Target, the alkyl hydroperoxide reductase AhpD from Desulfovibrionales: MEPAEKATELFRQMNKNRRDVFKAYQSFTSSIKKGSSIEDKYQSLILIACSILSQCDMCISLHVQNAATHGATKDEIIDAGLLAVAMGGSPRMMYMRHIYEEVDKLFD

Starting binder, a nanobody (VHH): QLQLVESGGGLVQAGGSLRLSCTASGSVADSGWFRQGPGKEREFVAFINDDGSTLYYADSVKGRFTISRDNAKNTLYLQMNSLKSEDTAVYYCAAREGYYGGALVWGKGTRVTVSS

In silico complex, binder last:
Amino acid sequence: MEPAEKATELFRQMNKNRRDVFKAYQSFTSSIKKGSSIEDKYQSLILIACSILSQCDMCISLHVQNAATHGATKDEIIDAGLLAVAMGGSPRMMYMRHIYEEVDKLFD
Amino acid sequence: QLQLVESGGGLVQAGGSLRLSCTASGSVADSGWFRQGPGKEREFVAFINDDGSTLYYADSVKGRFTISRDNAKNTLYLQMNSLKSEDTAVYYCAAREGYYGGALVWGKGTRVTVSS
């Protein structure tokens, strides 16, 4: 199962078993994004970098897909991840593999 | 499983128009259109959010293409006007599965050929 699909399944499970917690989390993250002065494309690119630093493969997949749907280019997505590598070094570089896997699916 | 089916592709002369449709088997959230021209990588064309309040277009199609949605019919549209030969591509619909904002799901594509 691909990382974005694993995340989707987790969301379904939380919505069934802990709906109030899950809805509160969605409302929290929505409020951050809706009120932001940063455009949606750049929010997605920043969150790719955060996901690499956090070493979260499911987060990386979702944010890369979201960036692409908001018009981010392949190069912008890769470069957002590399900024996280500049901060986090080799252990974060290893997580760049997830960016390349998603980009290959999205762009060819 | 969410399924997306594109339609409306075909052969059209330069300067002409086509309207693409994408029908989803259920509710979709953030959605868009991509295209892949001959020998090229797939590229972004247009984005529309869940209620249609936010739209984005690739620079190459701004002013010529319009994305829209009819949520009652679970359908997305791409109106393509003033078509150019460089618009020749397979056009793919993509949408977020469910109201959770989950994984991106793709249609099979519909071919658009713009002849001179």
């Amino acid at each position: 199962m691909e990382p974005a699909e694993k995340a989707t399944e987790l969301f379904r499970q939380m919505n069934k078993n802990r709906r109030d917690v899950f809805k509160a989390y969605q409302s929290f993250t929505s409020s951050i994004k809706k009120g932001s002065s940063i455009e949606d494309k750049y929010q997605s690119l920043i969150l790719i970098a955060c996901s690499i630093l956090s070493q979260c493969d499911m987060c990386i997949s979702l944010h890369v897909q979201n960036a692409a749907t908001h018009g981010a280019t392949k190069d912008e997505i890769i470069d957002a991840g590399l900024l996280a590598v500049a901060m986090g070094g080799s252990p974060r570089m290893m997580y760049m593999r997830h960016i390349y896997e998603e980009v290959d699916k999205l762009f060819d | 499983q969410l399924q997306l089916v594109e339609s409306g592709g075909g052969l059209v002369q330069a300067g002409g128009s086509l309207r693409l449709s994408c029908t989803a088997s259920g509710s979709v959230a953030d959605s868009g259109w991509f295209r892949q021209g001959p020998g090229k990588e797939r590229e972004f064309v247009a984005f529309i959010n869940d209620d249609g309040s936010t739209l984005y277009y690739a620079d190459s199609v701004k002013g010529r293409f319009t994305i829209s949605r009819d949520n009652a019919k679970n359908t997305l549209y791409l109106q393509m006007n003033s078509l150019k030969s460089e618009d020749t591509a397979v056009y793919y619909c993509a949408a977020r599965e469910g109201y959770y904002g989950g994984a991106l799901v793709w249609g099979k594509g519909t071919r658009v050929t713009v002849s001179s």

The site was mostly helical. Binder F34, F44, F47 and L104 gathered around target Q65 and A68 to G71, while binder Y100 lay against target F11, R12, N15 and F22. Binder R42 and W106 met target K105 to F107, and binder E41 formed a salt bridge with target K74. Numbering runs sequentially along each chain and follows no antibody scheme. All structures and outcomes here were computed, and none was measured in an experiment.

The first mutant was F47K/Y100L. Binder F47 had rested on target T69 and H70, and binder Y100 on the patch around target F11 and F22. The pair scored far below the start, and no reliable pose emerged. Losing two aromatic rings probably removed much of the packing, though the cost could not be divided between them.

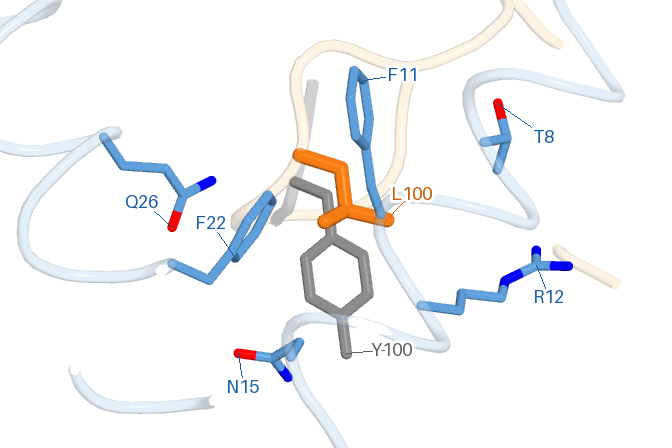
Y100L is shown near target F11, R12, N15 and F22, with the old side chain gray, the new one orange and target residues blue. These views use one predicted model apiece and draw its polar contacts as dashes; the text counts only contacts that most of the models share.

Y56H replaced a tyrosine that hydrogen-bonded to target D40 and lay against both D40 and H70. The modelled interface improved, making this the running best. The histidine only grazed those residues, while binder F44 gained contact with target H70 and binder R96 lost a hydrogen bond to target L62. A smaller ring may have let its neighbours settle, but the contacts did not clearly explain the gain.

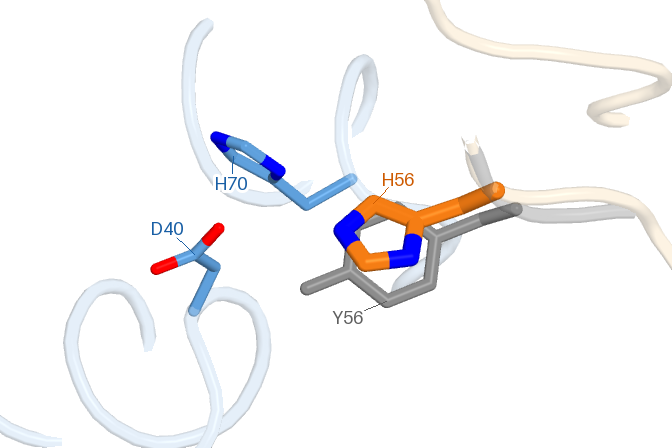
Y56H is shown beside target D40 and H70.

In A103N, the original alanine had touched target A4 and made a backbone hydrogen bond to target T8. The mutant scored about level with the running best and was not kept. Asparagine preserved both contacts and added a hydrogen bond to target Q65. Such a bond may only repay the cost of taking polar groups out of water.

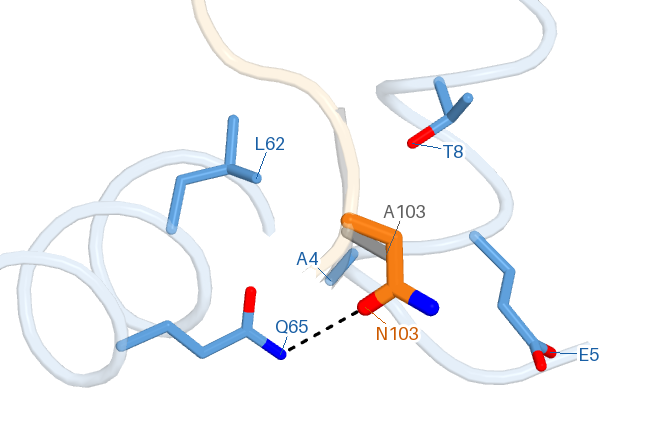
A103N is shown with target A4, T8 and Q65.

R96Y/A103D changed the same alanine along with an arginine that packed against and hydrogen-bonded to target Q65 and N66. This was predicted to impair binding greatly, and the binder could not be placed with confidence. Either a rigid ring at binder position 96 or a carboxylate near target E5 could have been responsible.

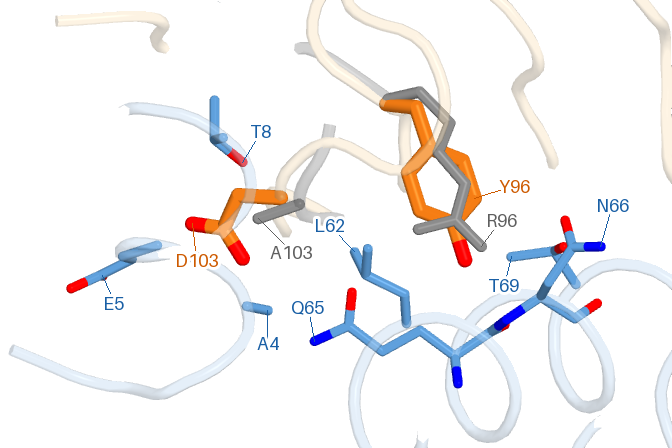
R96Y/A103D is laid onto the earlier design's pose, near target A4, E5, Q65 and N66.

G102S/L104Y altered a glycine that brushed target T8 and L62, and a leucine that rested on target Q65 and T69, its backbone bonded to Q65. The modelled interface deteriorated. Serine made only glancing contacts. Tyrosine kept the backbone bond and added a hydrogen bond to target T69, but stopped packing against Q65, and binder F47 lost contact with T69. The larger ring may have crowded this patch, although its effect was not isolated.

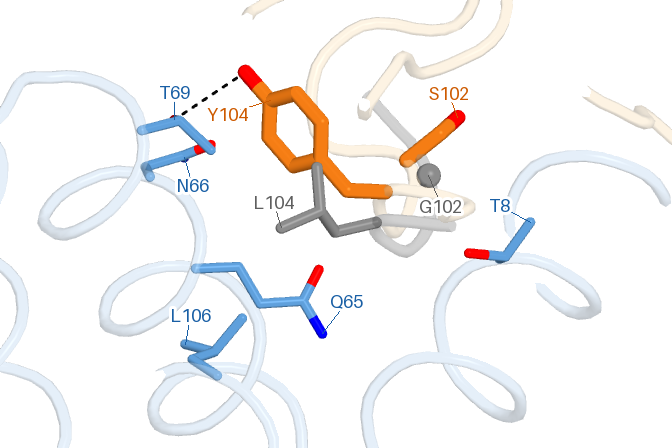
G102S/L104Y is shown with target T8, Q65, N66 and T69.

F47L exchanged only the ring lying on target T69 and H70. It scored far below the running best and gave no dependable pose. Since leucine is also hydrophobic, the position seemed to need more than a nonpolar group, most likely the broad, flat face of a ring.

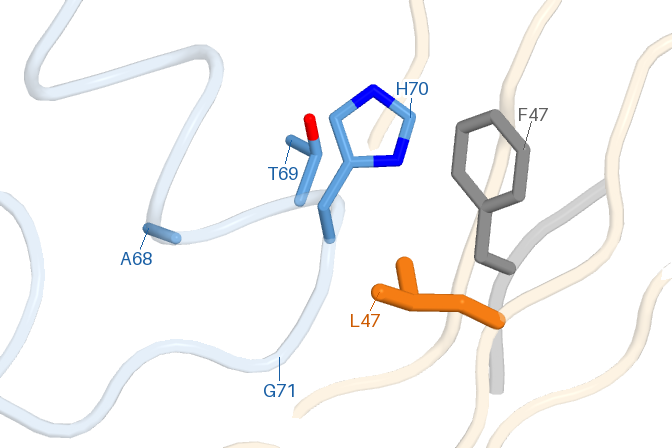
F47L is shown against target A68, T69, H70 and G71.

F47Y added a hydroxyl to that same ring over target T69 and H70. Predicted binding was essentially unchanged, and phenylalanine stayed. Tyrosine made the same contacts, suggesting that the ring did the work and the hydroxyl was merely tolerated.

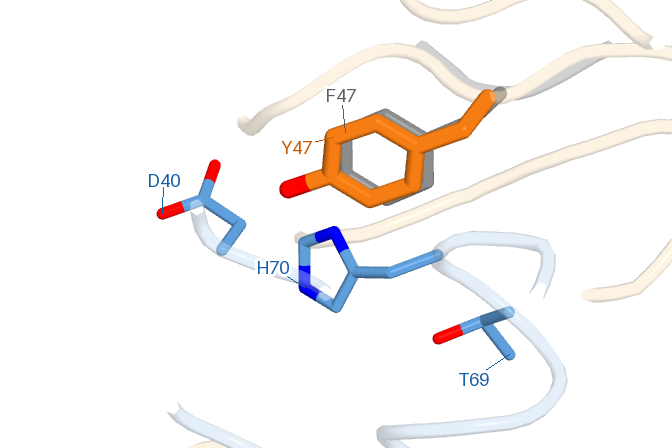
F47Y is shown near target D40, T69 and H70.

F47L/L104M changed two binder residues that shared target T69, the first also touching H70 and the second Q65. The modelled interface deteriorated sharply, leaving no trustworthy pose. F47L had done as much alone, so the mutant said little about methionine.

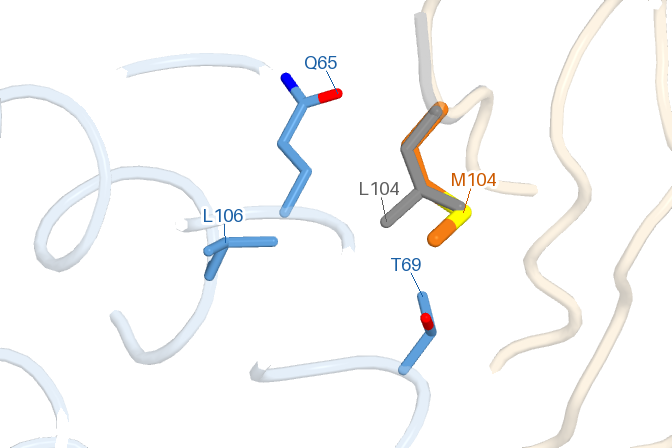
L104M is laid onto the earlier design's pose, beside target Q65, T69 and L106.

Next came R96K/Y99D. The arginine had hydrogen-bonded to target Q65 and N66, whereas the tyrosine, in the running best, only skimmed target Q26. The pair was predicted to improve binding and was carried forward with Y56H. Lysine kept just a hydrogen bond to target N66. Aspartate formed a salt bridge with target K23, and its backbone bonded to target Q26. Trading a little-used ring for a complementary charge was a plausible source of the gain, but neither substitution was tested alone.

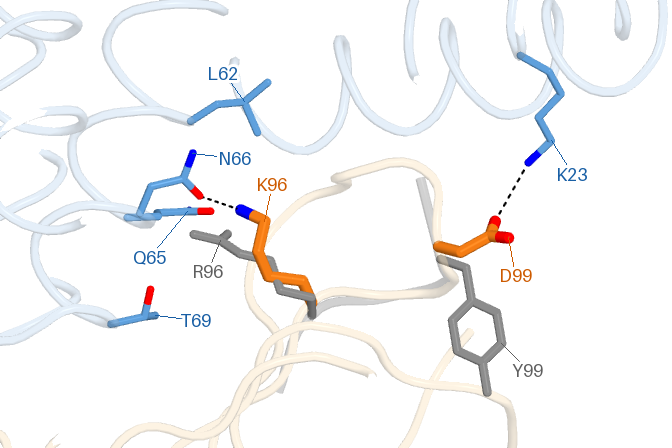
R96K/Y99D is shown with target K23, Q65 and N66.

E97W/G102Y replaced a glutamate salt-bridged to target R12 and a glycine in light contact with target T8, F11 and L62. The mutant scored far below the running best. Tyrosine packed against target F11 and L62 and hydrogen-bonded to T8 and Q26, but tryptophan found no stable partner. Binder D99 also lost its salt bridge, and binder R42 its bonds to target K105 and L106. The added packing apparently could not make up for the lost polar contacts.

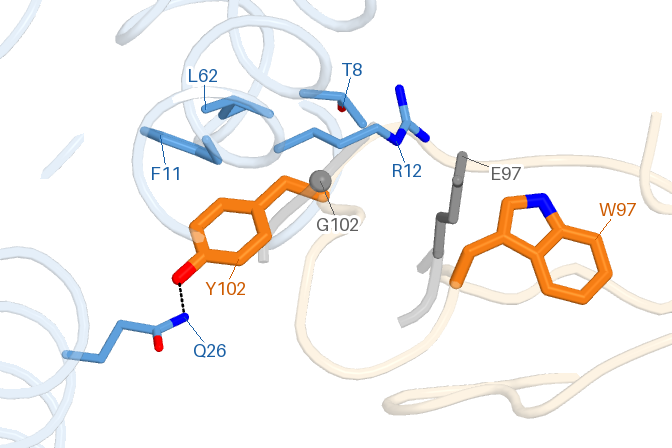
E97W/G102Y is shown among target F11, R12, Q26 and L62.

F47Y was then made in the design carrying R96K/Y99D, where the phenylalanine still covered target T69 and H70. The modelled interface held steady, and the substitution was not adopted. Tyrosine again kept both contacts, consistent with either ring fitting here.

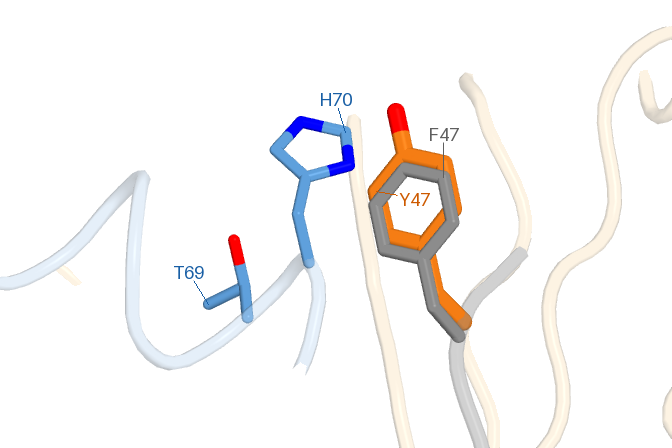
F47Y is shown over target T69 and H70.

F47T/Y100W changed that phenylalanine together with a tyrosine that lay on target F11, R12 and F22 and hydrogen-bonded to R12 and Q26. The combination was predicted to impair binding. Threonine touched target T69 and bonded to its backbone but lost H70, while tryptophan spread across target T8, F11, R12, F22 and Q26. Binder D50 and D51 gained salt bridges to target K34 as binder R42 lost hydrogen bonds, suggesting a shifted pose. The missing ring at binder position 47 was a likely cost, leaving the effect of tryptophan unresolved.

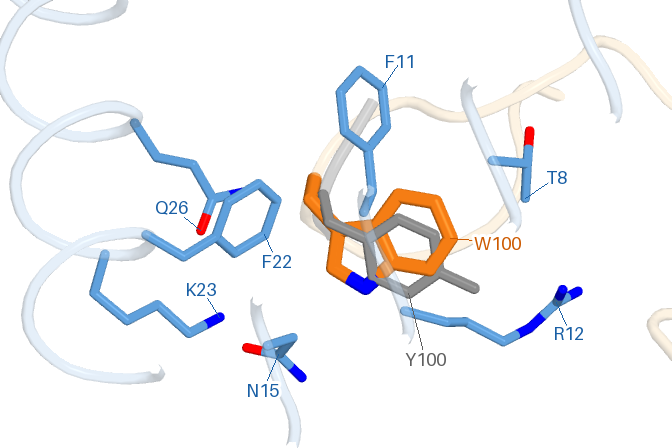
Y100W is shown with target T8, F11, R12, F22 and Q26.

In F47S/A103I, the old residues had contacted target T69 and H70, and target A4 and T8, respectively. The modelled interface deteriorated severely. Serine offered only a hydrogen bond to the backbone of target T69, and binder F44 also came away from target H70. Isoleucine retained the alanine's contacts and reached target E5. The losses pointed toward the serine, without clearing the isoleucine.

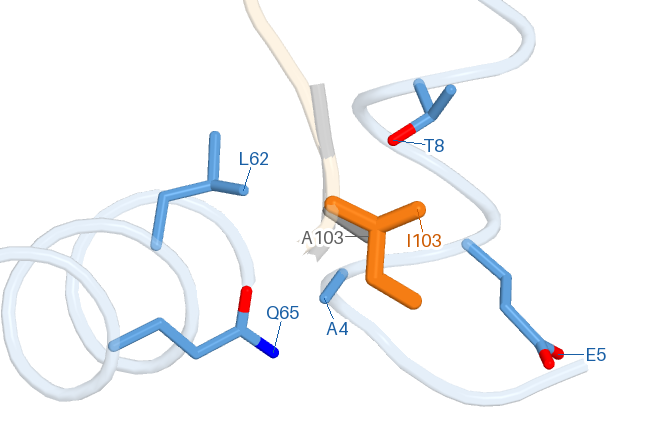
A103I is shown near target A4, E5 and T8.

A103M changed only the alanine next to target A4 and T8. It scored above the running best and was carried forward. Methionine kept the backbone bond to target T8 and lay along both A4 and E5. Nearby, binder D99 gained a hydrogen bond to target N15 and a salt bridge to R19, while binder E97 lost its bridge to target R12. A flexible nonpolar chain may have fitted the helix surface and helped reseat the binder loop.

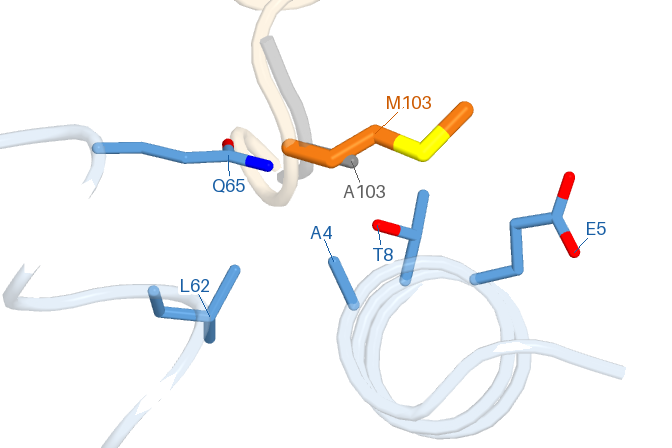
A103M is shown near target A4, E5 and T8.

T54A shortened a threonine that scarcely reached target D40. Predicted binding stayed about the same, so the running best was retained. Alanine was just as marginal a contact, as might be expected at the rim of an interface.

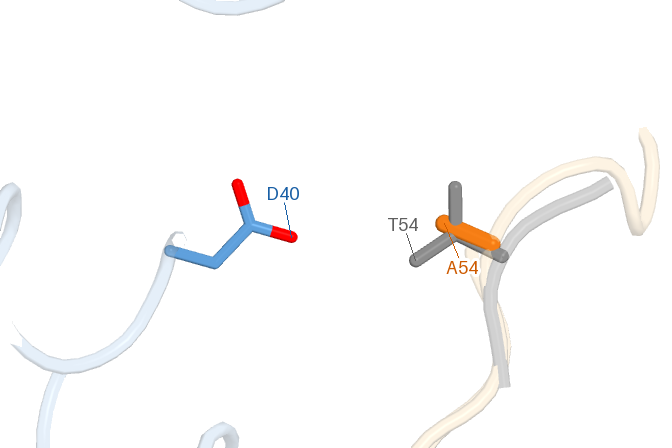
T54A is shown beside target D40.

Y100R replaced the ring now nestled among target T8, F11, R12, N15 and F22. This was predicted to impair binding severely. Arginine still touched target R12, N15 and F22, but lost T8 and F11 and brought its positive charge close to that of R12. Binder D99 also lost its salt bridges to target R19 and K23. Repulsion and poorer packing probably acted together.

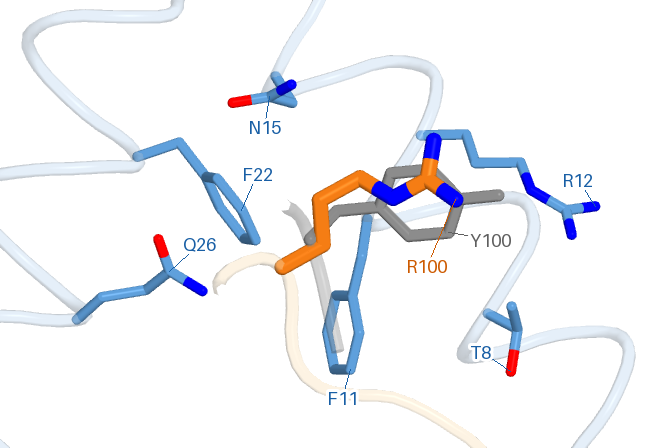
Y100R is shown among target F11, R12, N15 and F22.

F47L/L104H altered the ring on target T69 and H70 and the leucine on target Q65 and T69. It scored far below the running best. Here the new leucine did reach both of the ring's partners, and histidine packed against target N66 and T69, hydrogen-bonding to the latter. However, binder F44 lost its hold on target T69 and H70, suggesting a disturbed aromatic cluster. Given the result for F47L alone, histidine could not be judged separately.

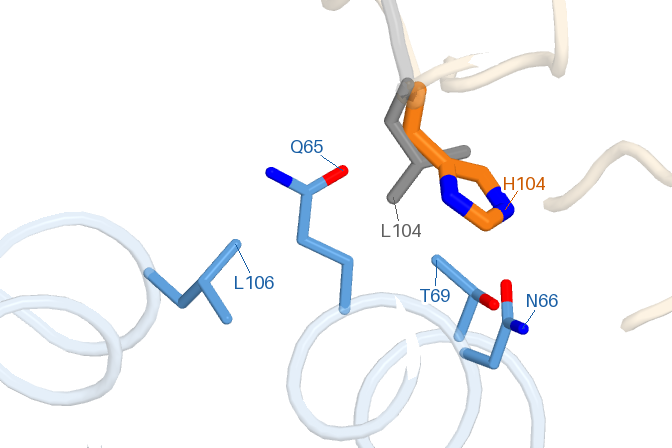
L104H is shown with target Q65, N66 and T69.

The best design overall was Y56H/R96K/Y99D/A103M, which scored far above the start and had a confidently predicted interface. Its sequence was: QLQLVESGGGLVQAGGSLRLSCTASGSVADSGWFRQGPGKEREFVAFINDDGSTLHYADSVKGRFTISRDNAKNTLYLQMNSLKSEDTAVYYCAAKEGDYGGMLVWGKGTRVTVSS

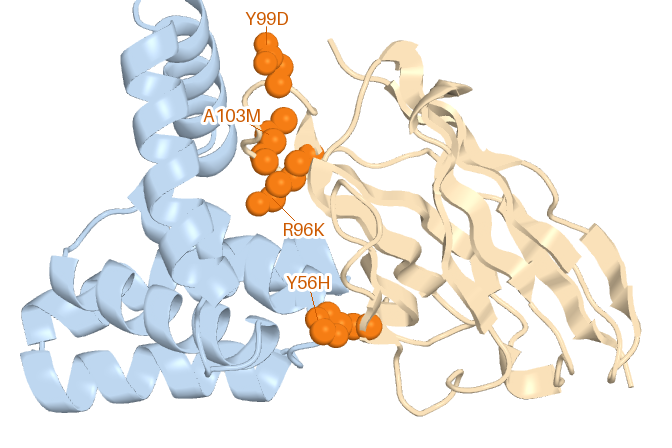
The whole final complex is shown with the target pale blue, the binder pale orange and the side chains that differ from the start as orange spheres.

For this target, the predictions favored a binder with two aromatic anchors. One was phenylalanine or tyrosine at binder position 47, covering target T69 and H70 in a patch shared with binder F34, F44 and L104. The other was binder Y100, on the surface around target F11 and F22. Binder R42 held the backbone of target K105 to F107, supported by binder W106 on target L106 and binder E41 paired with target K74, though these three positions were never varied.

Around the anchors, the predictions favored histidine at binder position 56 near target D40, and methionine at 103 along target A4 and E5. They also favored, as a pair, lysine at 96 bonded to target N66 and aspartate at 99 facing target R19 and K23. They argued against a nonaromatic residue at binder position 47, a positive charge at 100 beside target R12, and the bulkier combinations tried at 97/102 and 102/104, whose new contacts came at the expense of existing ones.